User: A phenylalanine on a helix, with a leucine one turn along, marks this site on a DUF3892 domain-containing protein from Pseudomonas. The binder is a nanobody.

The target sequence is MYIQRIRVSKQTGNIVYVAAYEPGSDTFYWVHRGFIAQLINQGVPFNTRYKKGENWVTGARVEVYEGDFLRTVANGTERDNLESLPTEKV

The starting nanobody is QVQLQESGGGLVQAGGSLRLSCAASGNISRFYIMGWYRQAPGKEREFVAGIGYSGSTYYADSVKGRFTISRDNAKNTVYLQMNSLKPEDTAVYYCAVVAVNVTPERSLRMYWGQGTQVTVSS

Structure prediction before any mutation:
């Protein structure tokens, strides 16, 4: 599964929401990070995904830490990190 | 495909309560999460509450302590108990399913109900 957009807290810097898309559309809505953590803990693998030119490239693995927070596993490429995704601050 | 049927909206005075229901039917993947979003006029559709398959619940900060989400897995139905309603809770409330899509896109997918109006008068 892929994470392509995030919404973070201005006060804490933590991810609060992740984008989910309507089928066959660029329209998206924000989903609470806790849902992603629950899916990961149930064995659903998540990676970041970003555009390189006009193509999508699979990025870093996403893991749960400290209960229900999300982070990337370091892979030496900053573009793969959650912080490198298109980000809104709230 | 997933079909969602909401019910329970209406007009209520501030401080009152409403209970929304959403029945899901159709072909849903095993790893799905159900929840509620709302949209007031001129605002973006925002997350309200959600419940995962394991029963874990998540709430927007604006509704914590006032709203309770629950699920009846036998009926594939999600409920939103809304207490201590305020005029700022006035919106169209949408049931949503967030499903894992294993097709080439491998992204989270949103499926929506038609919405139910909640109006809270002062």
């Amino acid at each position: 599964m892929y994470i392509q957009r995030i919404r973070v807290s201005k006060q804490t810097g933590n991810i609060v929401y992740v984008a989910a898309y309507e089928p066959g559309s660029d329209t998206f809505y924000w989903v609470h990070r806790g849902f992603i953590a629950q899916l990961i803990n149930q064995g659903v693998p998540f990676n970041t995904r970003y555009k390189k030119g006009e193509n999508w490239v699979t990025g870093a693995r996403v893991e749960v830490y400290e209960g229900d927070f999300l982070r990337t596993v370091a892979n030496g490429t900053e573009r793969d990190n959650l912080e490198s995704l298109p980000t809104e601050k709230v | 495909q997933v079909q969602l049927q909401e019910s329970g909206g209406g007009l209520v005075q501030a401080g009152g309560s409403l209970r929304l229901s959403c029945a899901a039917s159709g072909n849903i993947s095993r790893f799905y999460i159900m929840g509620w979003y709302r949209q007031a006029p001129g605002k973006e559709r925002e997350f309200v509450a959600g419940i995962g398959y394991s029963g874990s619940t998540y709430y927007a900060d604006s509704v914590k302590g006032r709203f309770t989400i629950s699920r009846d897995n036998a009926k594939n139905t999600v409920y939103l108990q809304m207490n201590s309603l305020k005029p700022e809770d006035t919106a169209v409330y949408y049931c949503a399913v967030v499903a894992v899509n294993v097709t080439p896109e491998r992204s989270l997918r949103m499926y929506w109900g038609q919405g139910t109006q909640v109006t809270v008068s002062s």

How do they meet?

Model: All structures and effects on binding here are computed estimates, untested by experiment. Numbering runs sequentially along each chain, without an antibody scheme. Target Phe35 lies against binder Ile33, Phe47 and Tyr58. From CDR3, Val100, Leu108 and Met110 reach target Val44, Leu39 and Tyr29, respectively.

User: What comes of a round with S56N and Y58V in CDR2?

Model: The pair scores far above the start and becomes the working design. Binder Val58 keeps the tyrosine's contact with target Gly34, leaves His32 and Phe35, and reaches Asp68. Binder Asn56, like the serine, only grazes target Gln38. The nanobody also repositions: its Tyr37 hydrogen bond moves from the backbone of target Trp30 to that of His32, its Phe47 backbone bonds to target Tyr17, and its Ser54 releases target Gln38. The new seating may matter more than either side chain.

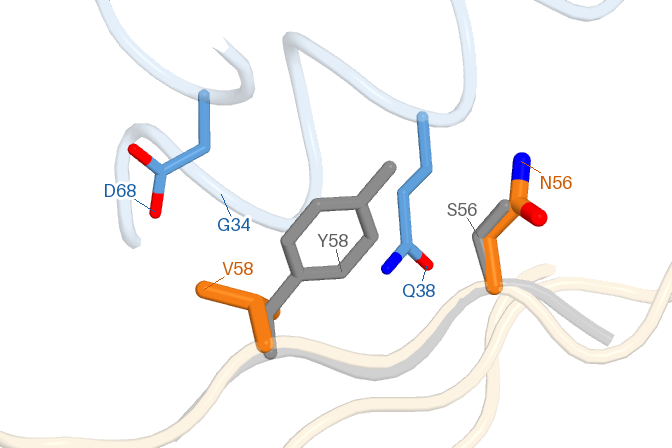
Y58V and S56N near target Gly34, Gln38 and Asp68, with the old binder laid onto the new pose, old side chains gray, new ones orange and target residues blue. Only one of the repeated predictions is pictured each time, with dashes for its possible hydrogen bonds; the text goes by what most predictions agree on, which may be fewer bonds.

User: And V100I with S107V in CDR3?

Model: This variant ranks far lower and is set aside. Binder Val100 rests on target Leu39 and Val44, while binder Ser107 skims target Met1 and Glu22. After the replacements, the nanobody cannot be placed reliably, so there are no new contacts to explain the drop.

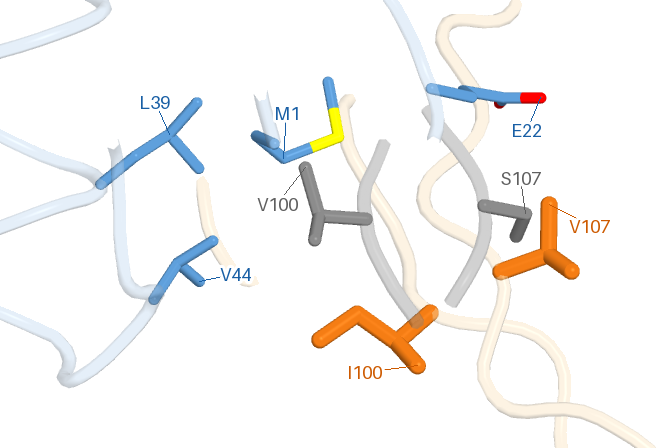
V100I and S107V with target Met1, Glu22, Leu39 and Val44.

User: What about Y32S in CDR1 and R109Q in CDR3?

Model: Together they are predicted to destabilize the complex greatly, so neither stays. Binder Arg109 forms a salt bridge with target Glu22, which the neutral glutamine hardly reaches. Binder Ser32 loses the tyrosine's faint contact with target Gln42. The lost charge pair seems the likelier cause, though it is not isolated.

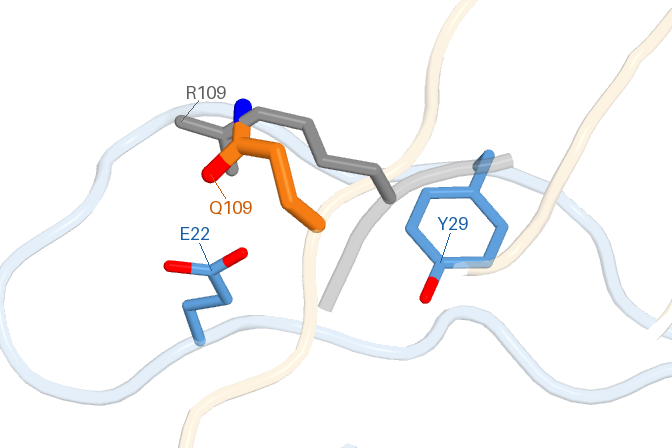
R109Q beside target Glu22 and Tyr29.

User: How does I33V in CDR1 fare?

Model: It is predicted to be beneficial and joins the working design. Valine, one carbon smaller, still sits against target Phe35, Gln38 and Leu39. Binder Val100, Val102 and Leu108 gain contacts with target Met1, Pro45 and Glu22, respectively, although binder Glu44 loses its salt bridge to target Arg7. Less bulk against the helix may let CDR3 settle closer.

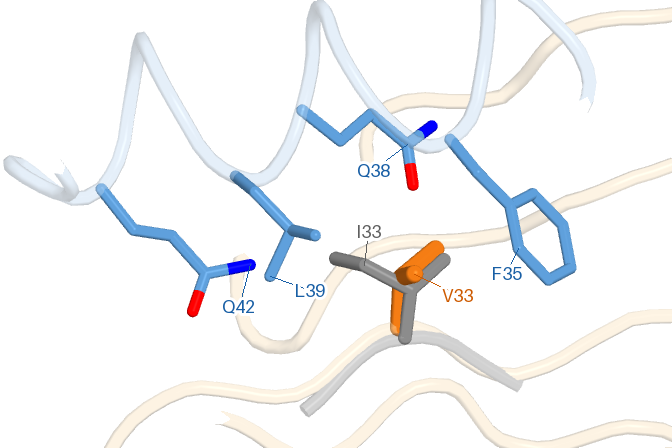
I33V with target Phe35, Gln38, Leu39 and Gln42.

User: What do R106K and L108R do in CDR3?

Model: They score far below the working design and are dropped. Binder Arg106 lies against target Met1 and Pro23, and binder Leu108 nestles among target Met1, Ala20, Glu22, Tyr29 and Phe46. No dependable arrangement emerges for the variant, but a charged arginine plausibly suits that largely nonpolar pocket poorly.

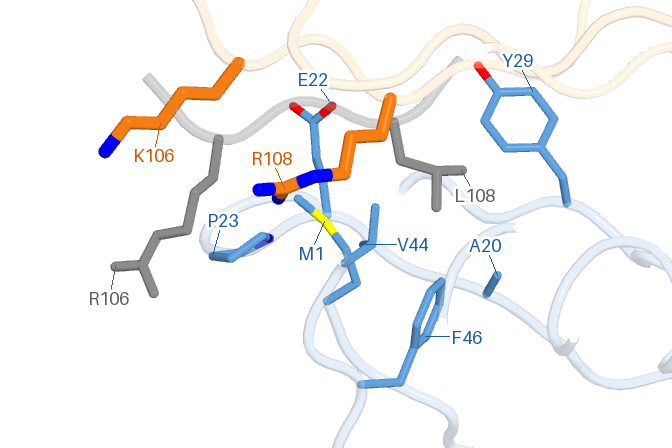
L108R and R106K, laid onto the earlier design's pose, with target Met1, Ala20, Glu22, Pro23, Tyr29, Val44 and Phe46.

User: What happens with Y32H, V58F, N101S and M110Q, spread over the three CDRs?

Model: The combination ranks higher, and all four carry forward. Binder Phe58 adds target His32, Phe35 and Gln38 to the valine's Gly34 and Asp68. Binder Gln110 stays on target Tyr29, like the methionine, and its amide adds a hydrogen bond to the Trp30 backbone. Binder His32 keeps a backbone bond to target Gln42, while binder Ser101 gives up a marginal contact with target Met1. Binder Asn56 now bonds to target Gln38 through its side chain. The ring and the amide are plausible contributors, but this round cannot divide the credit.

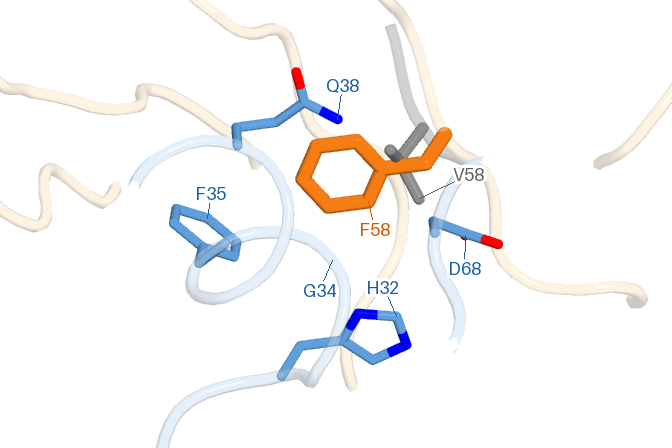
V58F with target His32, Gly34, Phe35, Gln38 and Asp68.

User: And H32Y with F58Q?

Model: That pair is inferior by the score and is not kept. Binder residue 32 holds its backbone bond to target Gln42 with either side chain. Binder Gln58 retains target Gly34 and Asp68 but loses His32, Phe35 and Gln38, suggesting that a flexible polar chain covers this surface less well than a phenyl ring.

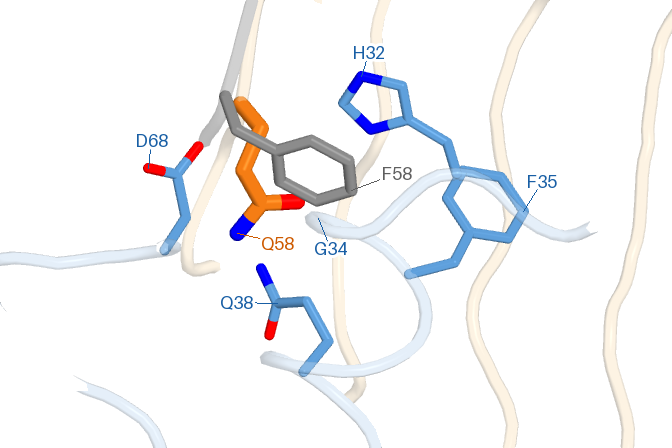
F58Q with target His32, Gly34, Phe35, Gln38 and Asp68.

User: How does a round with R30S in CDR1 and V100M, L108N and R109Y in CDR3 turn out?

Model: It scores far below the working design and is discarded. Binder Asn108 loses the leucine's packing with target Met1, Tyr29 and Phe46 and its backbone bond to Glu22. Binder Tyr109 leans on target Glu22 and Tyr29 but cannot form the salt bridge. Binder Met100 keeps the valine's partners, and binder Ser30 loses only a glancing contact with target Gln42, so suspicion falls on binder positions 108 and 109.

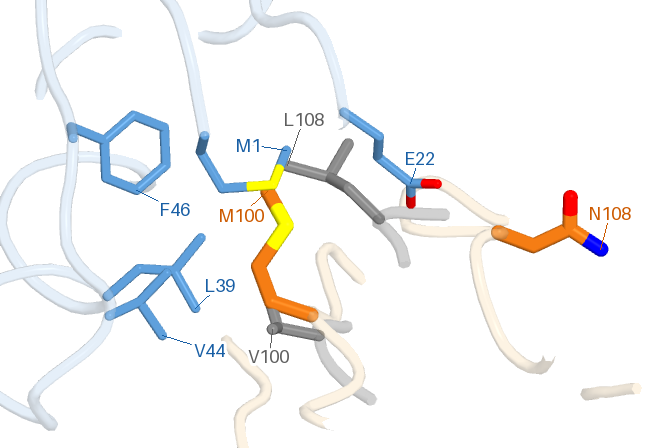
L108N and V100M, with the old binder laid onto the new pose, near target Met1, Glu22, Leu39, Val44 and Phe46.

User: What does Q110W in CDR3 do alone?

Model: It is predicted to be strongly deleterious, so binder Gln110 stays. Tryptophan still lies against target Tyr29 and adds Val31, but forfeits the hydrogen bond to the Trp30 backbone. Binder Val98 and Val100 lose target Val31 and Leu39, respectively, so the large ring probably also displaces its neighbors. Binder Glu44 regains its salt bridge to target Arg7, but that apparently cannot offset these losses.

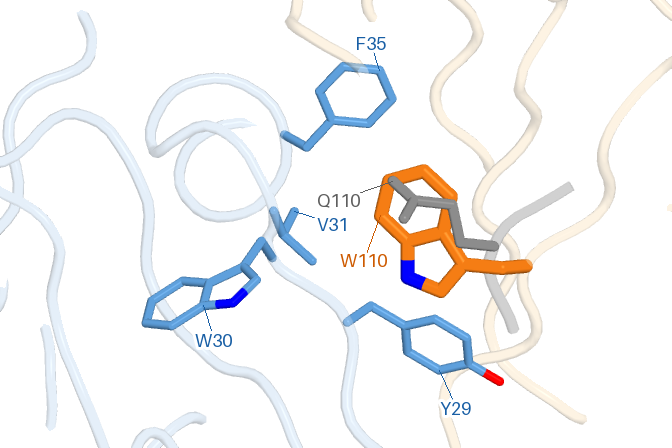
Q110W with target Tyr29, Trp30, Val31 and Phe35.

User: What about F58A?

Model: Alanine is predicted to destabilize the complex greatly, so binder Phe58 remains. The methyl group reaches only target Asp68, leaving His32, Gly34, Phe35 and Gln38, and binder Asn56 loses its bond to target Gln38. This lone replacement gives direct evidence for the ring's value.

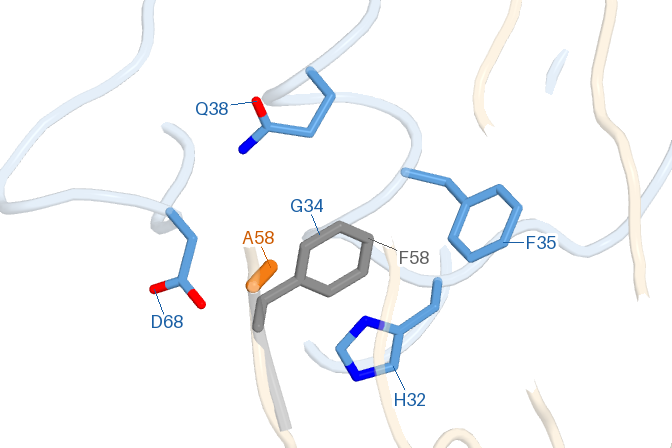
F58A with target His32, Gly34, Phe35, Gln38 and Asp68.

User: And S107R with L108Y?

Model: They rank lower and are dropped. Binder Arg107, like the serine, scarcely meets the target. Binder Tyr108 keeps target Met1, Tyr29 and the backbone bond to Glu22, but trades Phe46 for Ala20. Binder Gln110 loses its bond to target Trp30, perhaps because the ring nudges the loop.

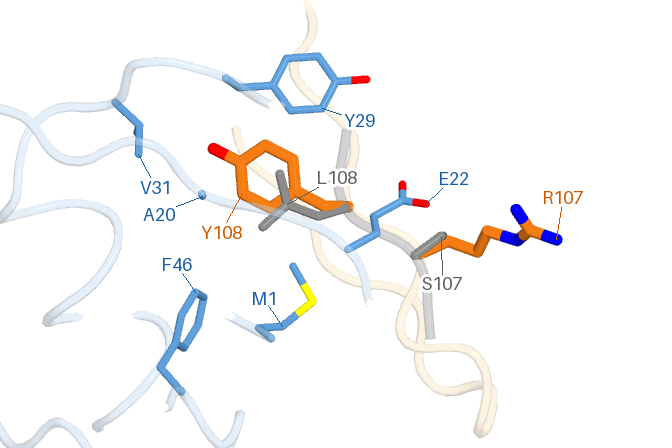
L108Y and S107R with target Met1, Ala20, Glu22, Tyr29, Val31 and Phe46.

User: How do V98P, S107E, L108I and R109E fare in CDR3?

Model: The set is far inferior by the score, and none is kept. Binder Pro98 holds target Phe35 but loses Val31. Binder Ile108 holds target Met1 and Phe46 but loses Tyr29 and the Glu22 bond. Binder Glu107 only brushes target Met1, the salt bridge from binder position 109 disappears, and the nanobody shifts. Target Glu22 may repel the new acids.

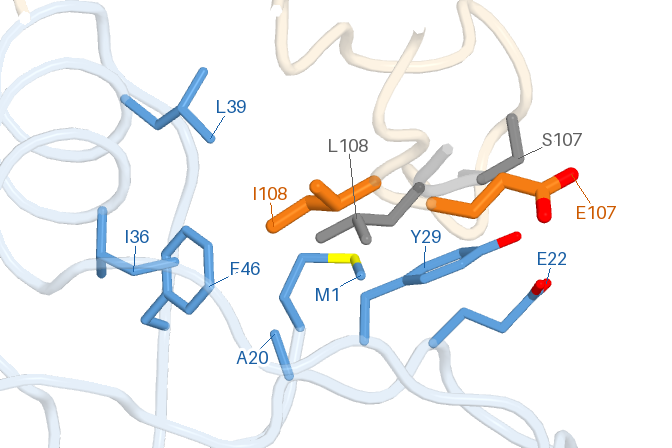
L108I and S107E with target Met1, Ala20, Glu22, Tyr29, Ile36, Leu39 and Phe46.

User: What of F58I with V98L?

Model: The pair scores below the working design, which stands. Binder Ile58 loses target His32 and Phe35, and binder Asn56 loses its bond to target Gln38. Binder Leu98 adds target Leu39 to Val31 and Phe35, seemingly too little to compensate.

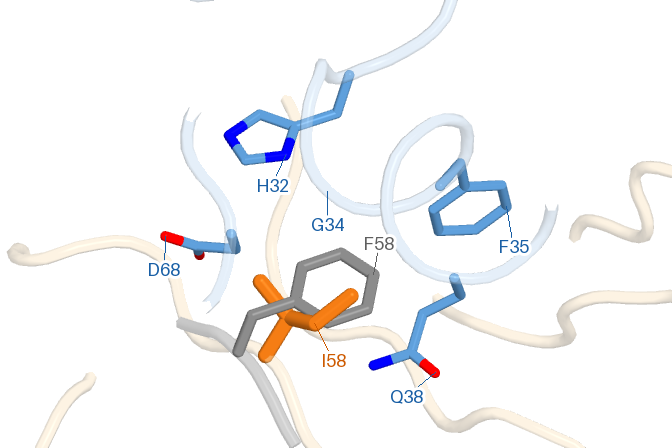
F58I with target His32, Gly34, Phe35, Gln38 and Asp68.

User: And Y53R in CDR2?

Model: It is predicted to be about neutral, and binder Tyr53 stays. Either side chain only grazes target Gln42, which may explain the tolerance, even though binder Leu108 loses contact with target Phe46.

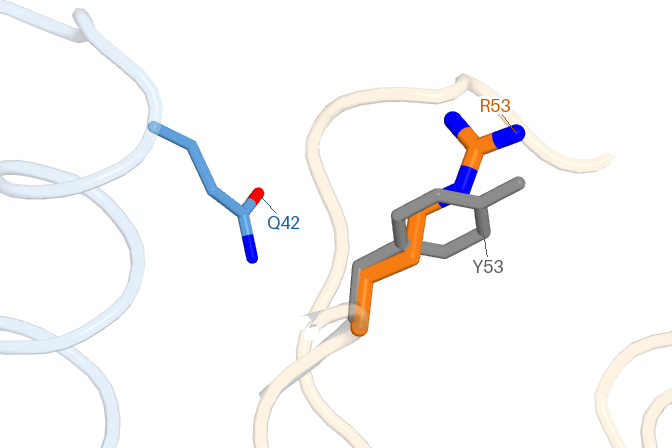
Y53R beside target Gln42.

User: What follows from H32F, G52A, N56H and R109L?

Model: They are predicted to be deleterious together and are not adopted. Binder Phe32 keeps the backbone bond to target Gln42. In CDR2, Ala52 meets target Gln38 more fully than glycine does, while binder His56 rests against it without the asparagine's hydrogen bond. Binder Leu109 makes no lasting contact, and target Glu22 loses both its salt bridge and its bond to the binder's Leu108 backbone. The lost polar contacts probably outweigh the added packing.

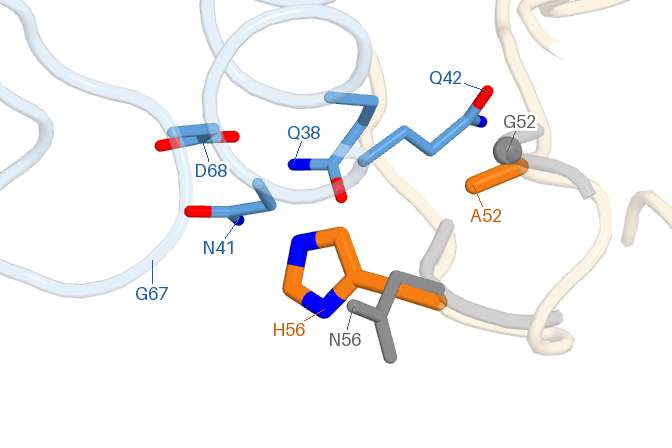
N56H and G52A with target Gln38, Asn41, Gln42, Gly67 and Asp68.

User: How about Y53D, F58I, V98S and R109K?

Model: This variant ranks far lower and is set aside. Binder Ile58 again loses target His32 and Phe35, binder Ser98 loses target Val31, and binder Asp53 remains peripheral. Despite its positive charge, binder Lys109 makes no bridge to target Glu22 and merely skims Tyr29, hinting that arginine's reach and shape matter.

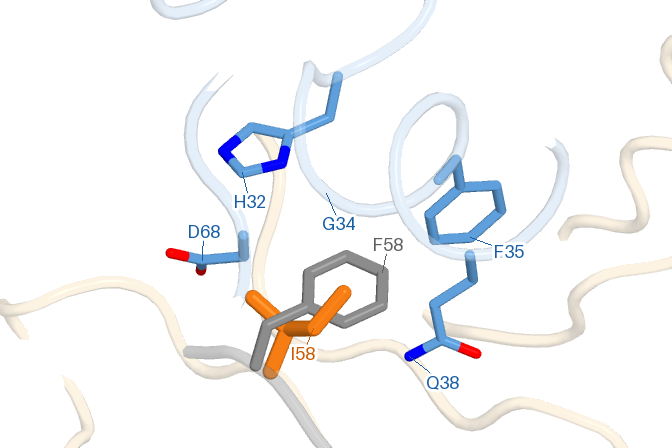
F58I beside target His32, Gly34, Phe35, Gln38 and Asp68.

User: And V100L with L108S?

Model: They score far below the working design and are dropped. Binder Leu100 keeps target Met1 and Val44 but loses Leu39. Binder Ser108 retains only a faint contact with target Tyr29, and is probably too small and polar for the leucine's pocket.

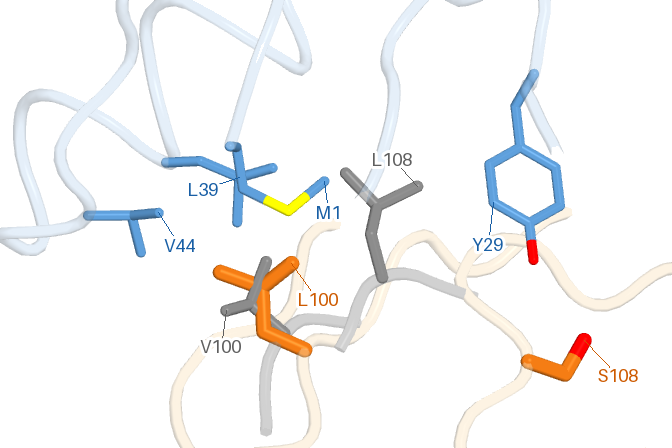
L108S and V100L, with the old binder laid onto the new pose, near target Met1, Tyr29, Leu39 and Val44.

User: Which design ranks highest overall?

Model: The one carrying Y32H, I33V, S56N, Y58F, N101S and M110Q relative to the start. It scores far above the starting nanobody, and its interface is predicted with confidence.

Its sequence is QVQLQESGGGLVQAGGSLRLSCAASGNISRFHVMGWYRQAPGKEREFVAGIGYSGNTFYADSVKGRFTISRDNAKNTVYLQMNSLKPEDTAVYYCAVVAVSVTPERSLRQYWGQGTQVTVSS

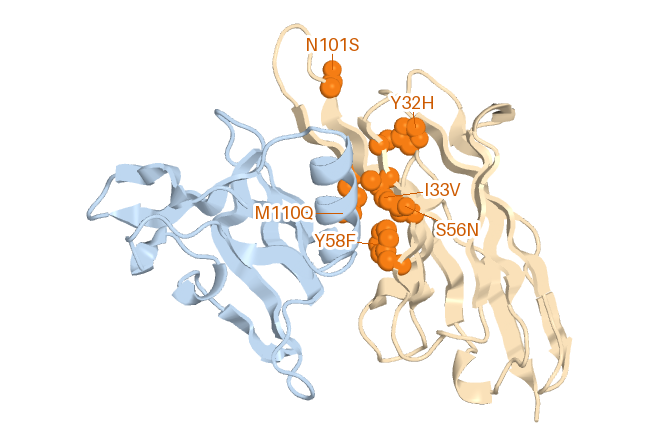
The whole final complex, with the target pale blue, the binder pale orange and side chains that differ from the start as orange spheres.

User: What does this target want from a binder?

Model: The predictions favor nonpolar cover around target Phe35, supplied by binder Val33, Tyr37, Phe47, Phe58 and Val98. Single replacements support valine over isoleucine at 33 and phenylalanine over alanine at 58. Along the same helix, binder Asn56 bonds to target Gln38, and the backbone of binder residue 32 to target Gln42.

In CDR3, the predictions favor Gln110 bonding to the target's Trp30 backbone, Leu108 against target Met1, Tyr29 and Phe46, Arg109 paired with target Glu22, and a compact Val100 by target Leu39 and Val44. The evidence for binder positions 100, 108 and 109 comes only from combined replacements.

The predictions argue against tryptophan at binder position 110, polar or charged side chains at 108, giving up arginine at 109 even for lysine, and removing the phenyl ring at 58.